Client: The target is a RelE/StbE family addiction module toxin from Dethiosulfovibrionaceae.

Target sequence: MDWTIEWSERSLKDLQSLEKQVRNRVYSYLDVISKLPNPRLRGRSLTGNLDEYWRYRIGDYRVICDIQDNRLIVLILQVGHRRDIYKRRSLMR

Starting antibody Fv, numbered sequentially along each chain: VH: QVQLKESGPGLVAPSQSLSITCTVSGFSLTDYSINWVRQPPEKGLEWLGMIIFFGKTKYNSALKSRLSITKDNSKSQVFLKMNSLQTDDTARYYCAMSDDDTSADYWGQGTLVTVSA VL: NIMMTQSPSSLAVSAGEKVTMSCKSSQSLFSPNSGKNALAWYQQKPGQSPKLLIYWVSTRASGVPDRFTGSGSGTDFTLTINSVQTEDLAVYYCHQDYKGSTFGGGTKLEIK

All structures and outcomes here are computed predictions, not measurements.

Would heavy-chain F53I tighten or loosen the grip on the target?

Consultant: Neither, by prediction, so the starting design remains the current lead. In CDR-H2, F53 rests against target L46, R62, I64 and Q78, whereas isoleucine only grazes Q78. New salt bridges from heavy-chain D31 to target R10 and R88 may offset the lost packing.

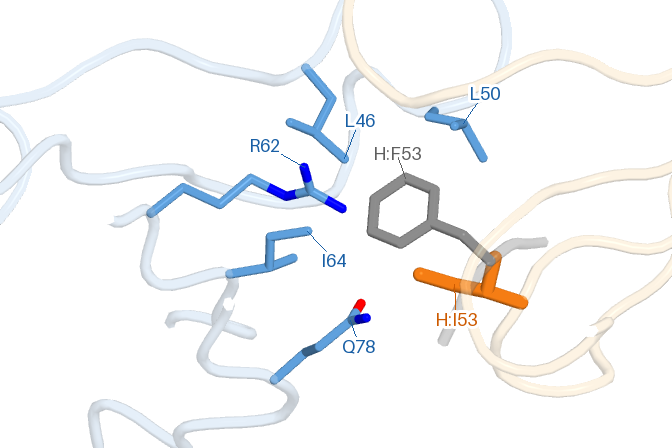
Heavy-chain F53I near target L46, R62, I64 and Q78, with the old side chain gray, the new one orange and target residues blue. Dashes in these pictures mark polar contacts in a single prediction; the discussion ignores those that don't recur across predictions.

Client: Does heavy-chain K56R gain or lose affinity?

Consultant: It gains predicted affinity and becomes the current lead. The CDR-H2 lysine hydrogen-bonds to target Y53. Arginine lies against target Y53 and L77 and forms a salt bridge with D66, so its broad, charged tip probably suits this mixed greasy and acidic patch.

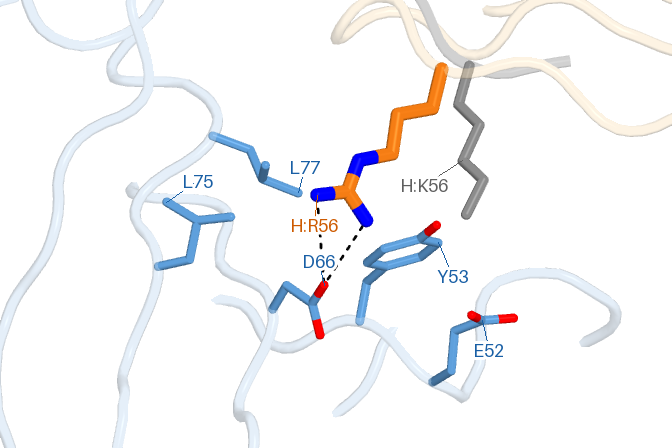
Heavy-chain K56R near target Y53, D66 and L77.

Client: Do light-chain S31D and Y98N make the antibody stick better?

Consultant: No, predicted binding is far worse. In CDR-L1, S31 hydrogen-bonds to target D51, while Y98 in CDR-L3 skims target G48, N49 and D51. The variant has no reliable pose. Aspartate might repel target D51, but neither mutation is isolated.

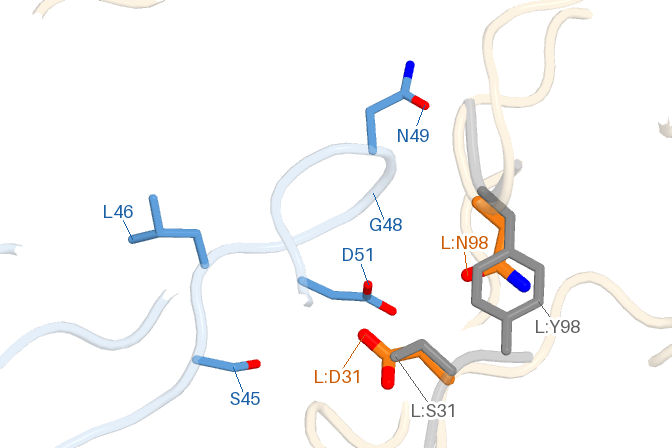
Light-chain S31D and Y98N, overlaid on the earlier pose, near target G48, N49 and D51.

Client: Gain, loss or no change from light-chain K99R?

Consultant: No change is predicted, so lysine stays. This CDR-L3 position goes from brushing target N49 to forming a salt bridge with target D51. The cost of pulling those charges from water may cancel the benefit.

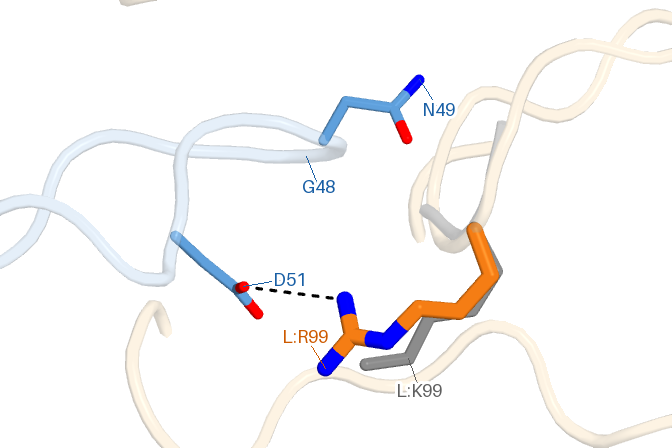
Light-chain K99R near target N49 and D51.

Client: Would heavy-chain S33N tighten or loosen the grip?

Consultant: Loosen it, in the prediction. This CDR-H1 serine has no stable target contact, and the variant cannot be placed confidently, so contacts leave the loss unexplained.

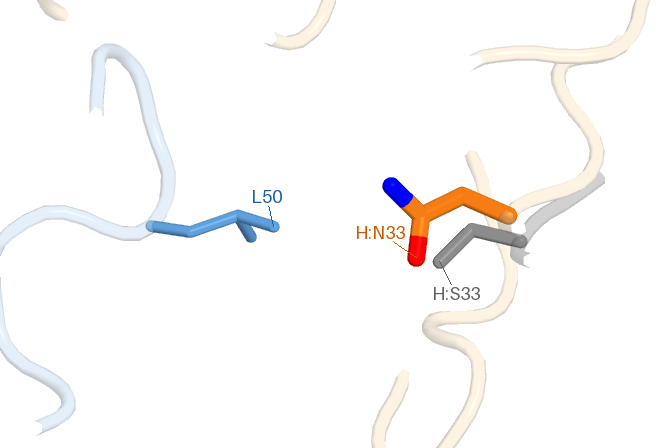
Heavy-chain S33N near target L50.

Client: Does the variant with heavy-chain D99T and D101N gain or lose affinity?

Consultant: It gains predicted affinity, and both CDR-H3 mutations join the current lead. D99 touches target I85 and forms salt bridges with R88 and R89, whereas threonine merely grazes target M92. Position 101 switches from packing against target T47 to a backbone hydrogen bond with it. Neutral side chains may be easier to bury here, though neither mutation earns separate credit.

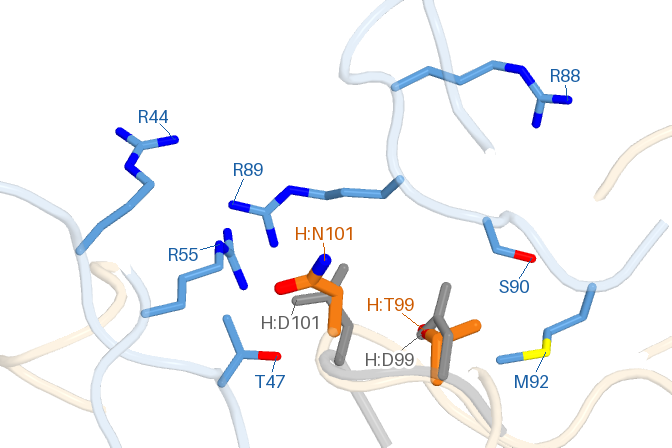
Heavy-chain D99T and D101N near target T47, R88, R89 and M92.

Client: On this background, does light-chain K99R improve binding?

Consultant: No, predicted binding stays roughly where it is, and the current lead stands. Lysine has no lasting target contact here, and arginine again pairs with target D51 without evident benefit.

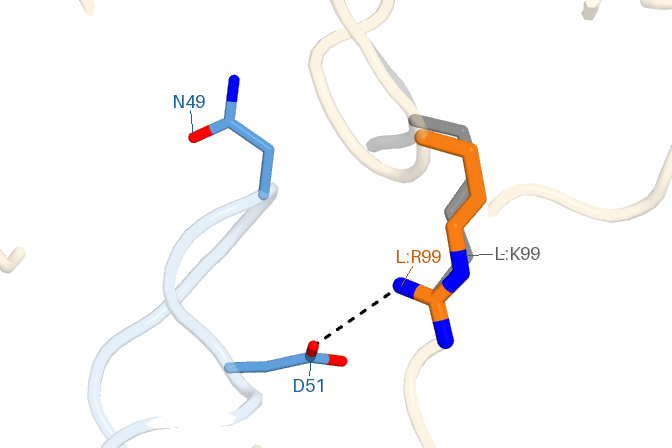
Light-chain K99R beside target N49 and D51.

Client: Gain, loss or no change from heavy-chain F53L with light-chain Y98H?

Consultant: A large predicted loss. F53 nestles against target L46, R62, I64 and Q78, with a backbone hydrogen bond to Q78, while leucine only brushes target L50 and Q78. Histidine keeps just the faint contact with target G48. The earlier tolerance of F53I cautions against blaming the lost phenyl ring alone.

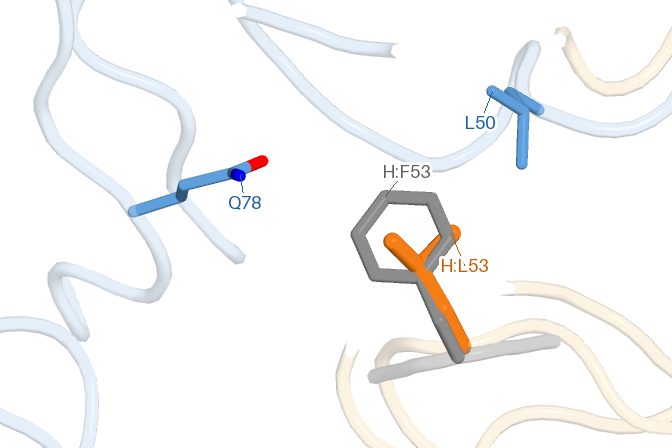
Heavy-chain F53L near target L50 and Q78, with the old binder overlaid on the new pose.

Client: Would heavy-chain F54S with light-chain S62N tighten or loosen the grip?

Consultant: Loosen it greatly, by prediction, leaving no dependable pose. In CDR-H2, F54 sits against target Y53, I64, L77 and Q78, whereas S62 in CDR-L2 hardly reaches target R93. Losing the ring from that largely hydrophobic patch is the likelier cause, though it is not isolated.

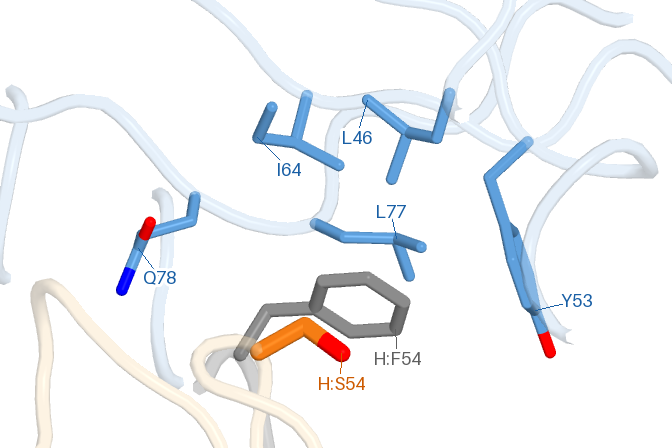
Heavy-chain F54S, overlaid on the earlier pose, near target Y53, I64, L77 and Q78.

Client: Do heavy-chain D31S and Y32K gain or lose affinity?

Consultant: They gain predicted affinity, and both CDR-H1 mutations enter the current lead. Position 31 trades a salt bridge with target R62 for a hydrogen bond to target D84. The pose shifts, and heavy-chain S28 adds a backbone hydrogen bond to the same aspartate. Neither residue at 32 makes steady contact, and each mutation's share is unclear.

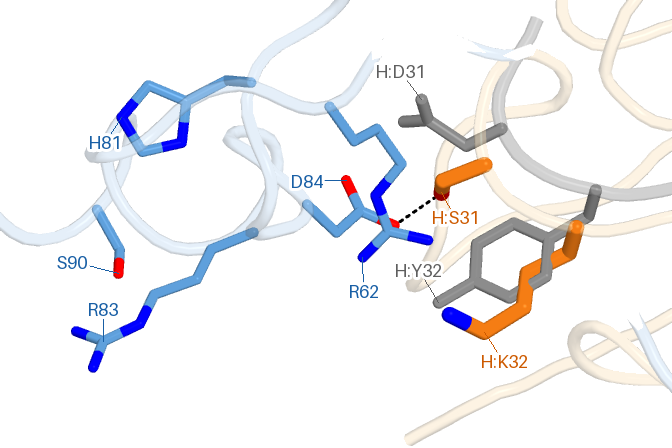
Heavy-chain D31S and Y32K near target R62 and D84.

Client: Does light-chain D97V make the antibody stick better?

Consultant: Yes, it improves predicted binding and becomes the current lead. Valine in CDR-L3 keeps the backbone-to-backbone hydrogen bond with target N49 and adds packing against it. As the pose shifts, heavy-chain N101 engages target N49 and L50, and heavy-chain T102 meets target T47, while the bonds to target D84 disappear. Removing the charge may let this target loop settle more snugly.

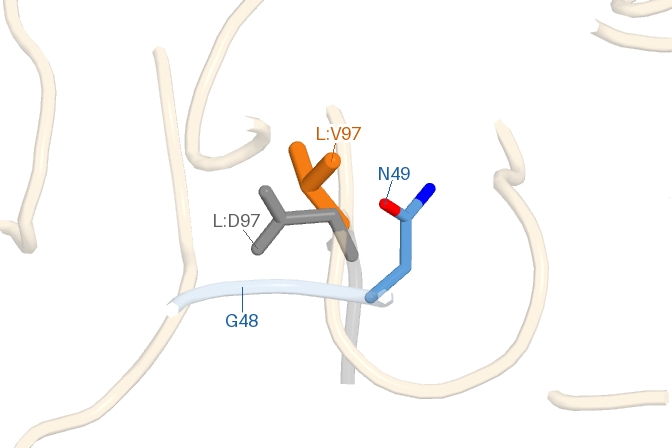
Light-chain D97V near target G48 and N49.

Client: Gain, loss or no change from heavy-chain S31V and F54E?

Consultant: A large predicted loss, with no trustworthy pose. In the current lead, S31 touches target I85 and F54 covers the patch around target I64 and L77. Burying glutamate there is probably costly, although valine may contribute.

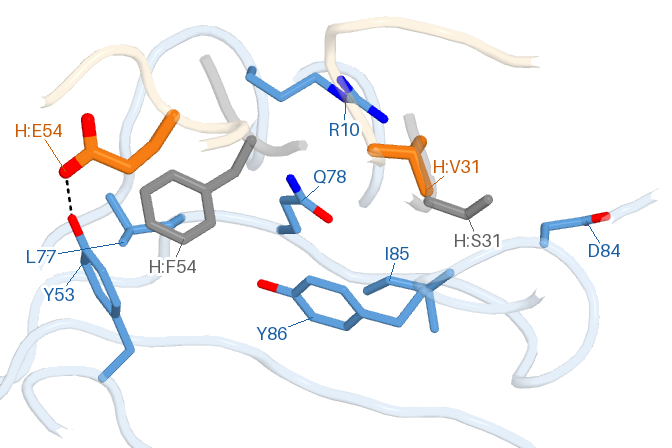
Heavy-chain S31V and F54E near target Y53, L77, Q78 and I85.

Client: Would heavy-chain M50G and R56I tighten or loosen the grip?

Consultant: Loosen it sharply, in a different predicted pose. Isoleucine still contacts target Y53 and L77 but loses the hydrogen bond to Y53 and the salt bridge to D66. Glycine gives up methionine's slight contact with target N49 and L50 and might also destabilize CDR-H2. Either mutation could matter.

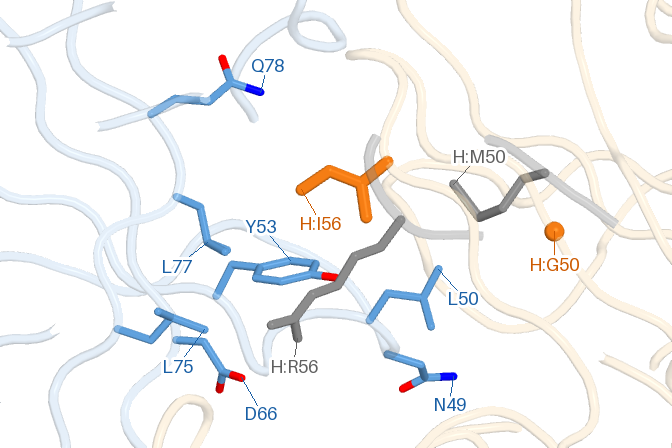
Heavy-chain M50G and R56I near target N49, L50, Y53, D66 and L77.

Client: Does heavy-chain S33A with light-chain Y98T gain or lose affinity?

Consultant: It loses predicted affinity. Alanine drops a glancing contact with target L50, and threonine drops one with target D51. Heavy-chain R56 also loses its hydrogen bond to target Y53, suggesting an indirect effect.

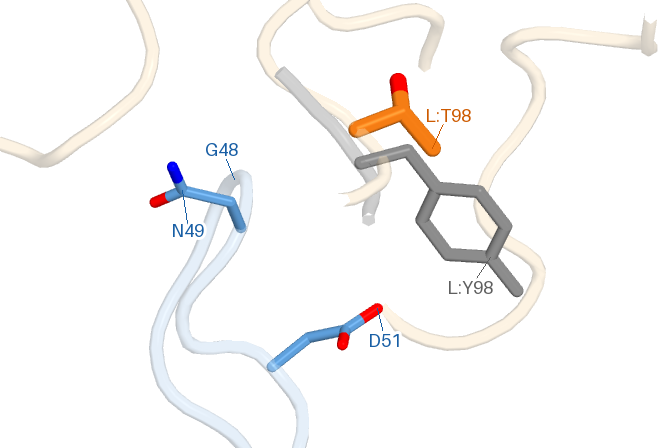
Light-chain Y98T near target G48, N49 and D51.

Client: Do light-chain S58W and Y98P improve binding?

Consultant: No, predicted binding is far worse. Position 58 in CDR-L2 has no steady target contact either way. Proline still skims target G48 and N49, but hydrogen bonds vanish from light-chain V97 and G100 to target N49, and from light-chain S31 to target D51. Proline may distort CDR-L3, though it is not tested alone.

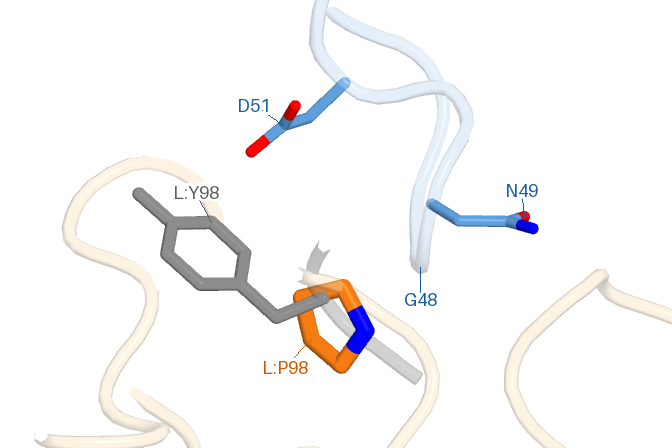
Light-chain Y98P near target G48, N49 and D51.

Client: Gain, loss or no change from heavy-chain N101H?

Consultant: No change is predicted, so asparagine stays. Histidine only grazes target T47, giving up the backbone bond to N49 and the packing against L50. In the shifted pose, heavy-chain M50 and T102 cover target L50, perhaps compensating.

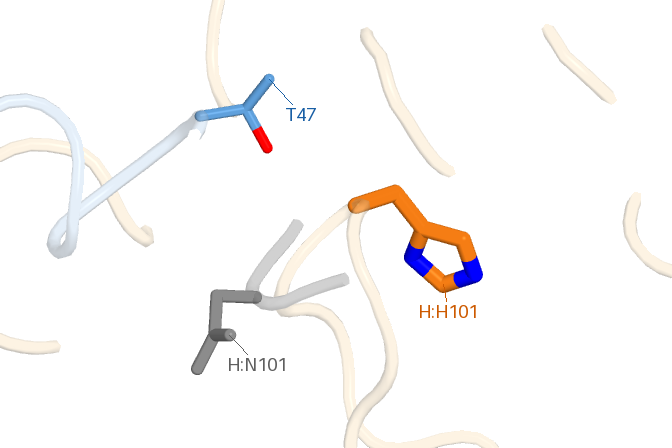
Heavy-chain N101H near target T47, with the old binder overlaid on the new pose.

Client: Would light-chain T59F tighten or loosen the grip?

Consultant: Neither, by prediction, and the current lead stands. Neither side chain at this CDR-L2 position holds a target contact, and light-chain W56 slips off target T47 at no evident cost.

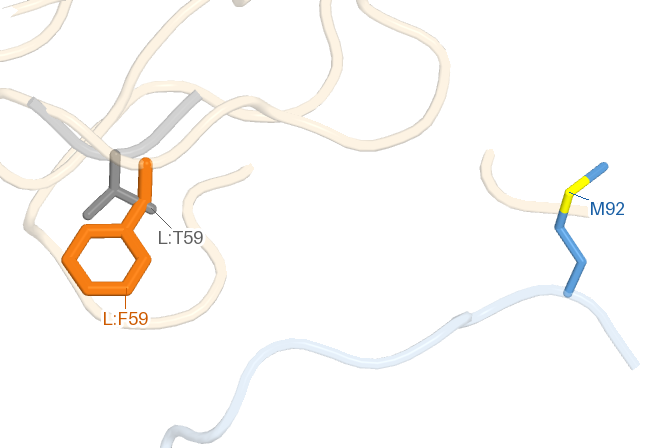
Light-chain T59F with target M92.

Client: Which design comes out best overall?

Consultant: The one carrying heavy-chain D31S, Y32K, K56R, D99T and D101N with light-chain D97V. Its predicted binding is far better than the starting design's, and its interface is confidently modelled.

Final sequence: VH: QVQLKESGPGLVAPSQSLSITCTVSGFSLTSKSINWVRQPPEKGLEWLGMIIFFGRTKYNSALKSRLSITKDNSKSQVFLKMNSLQTDDTARYYCAMSTDNTSADYWGQGTLVTVSA VL: NIMMTQSPSSLAVSAGEKVTMSCKSSQSLFSPNSGKNALAWYQQKPGQSPKLLIYWVSTRASGVPDRFTGSGSGTDFTLTINSVQTEDLAVYYCHQVYKGSTFGGGTKLEIK

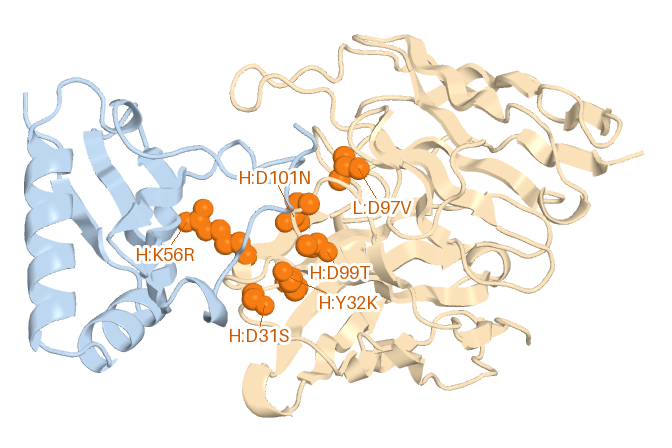
The whole final complex, with the target pale blue, the binder pale orange and the mutated side chains as orange spheres.

Client: What does this target want from a binder?

Consultant: The predictions favor two anchors. One is CDR-H2 on the patch around target Y53, I64 and L77, with an aromatic ring at heavy-chain 54 and an arginine at 56 that reaches target D66. Heavy-chain F53 adds packing, although isoleucine is tolerated in the starting design.

The other grips the target loop from T47 to D51, through backbone hydrogen bonds from heavy-chain D100 and N101 and light-chain V97 and G100, plus a bond from light-chain S31. The predictions favor a small hydrophobic residue at light-chain 97 and, within paired mutations, neutral polar residues over aspartate at heavy-chain 31, 99 and 101.

They argue against polar or acidic replacements at heavy-chain 54, losing the charge at heavy-chain 56, and placing an acid beside target D51, though all that evidence comes from double mutants. They also favor keeping heavy-chain S33 and light-chain Y98 despite their sparse contacts: every variant changing either fares worse, although Y98 is never changed alone.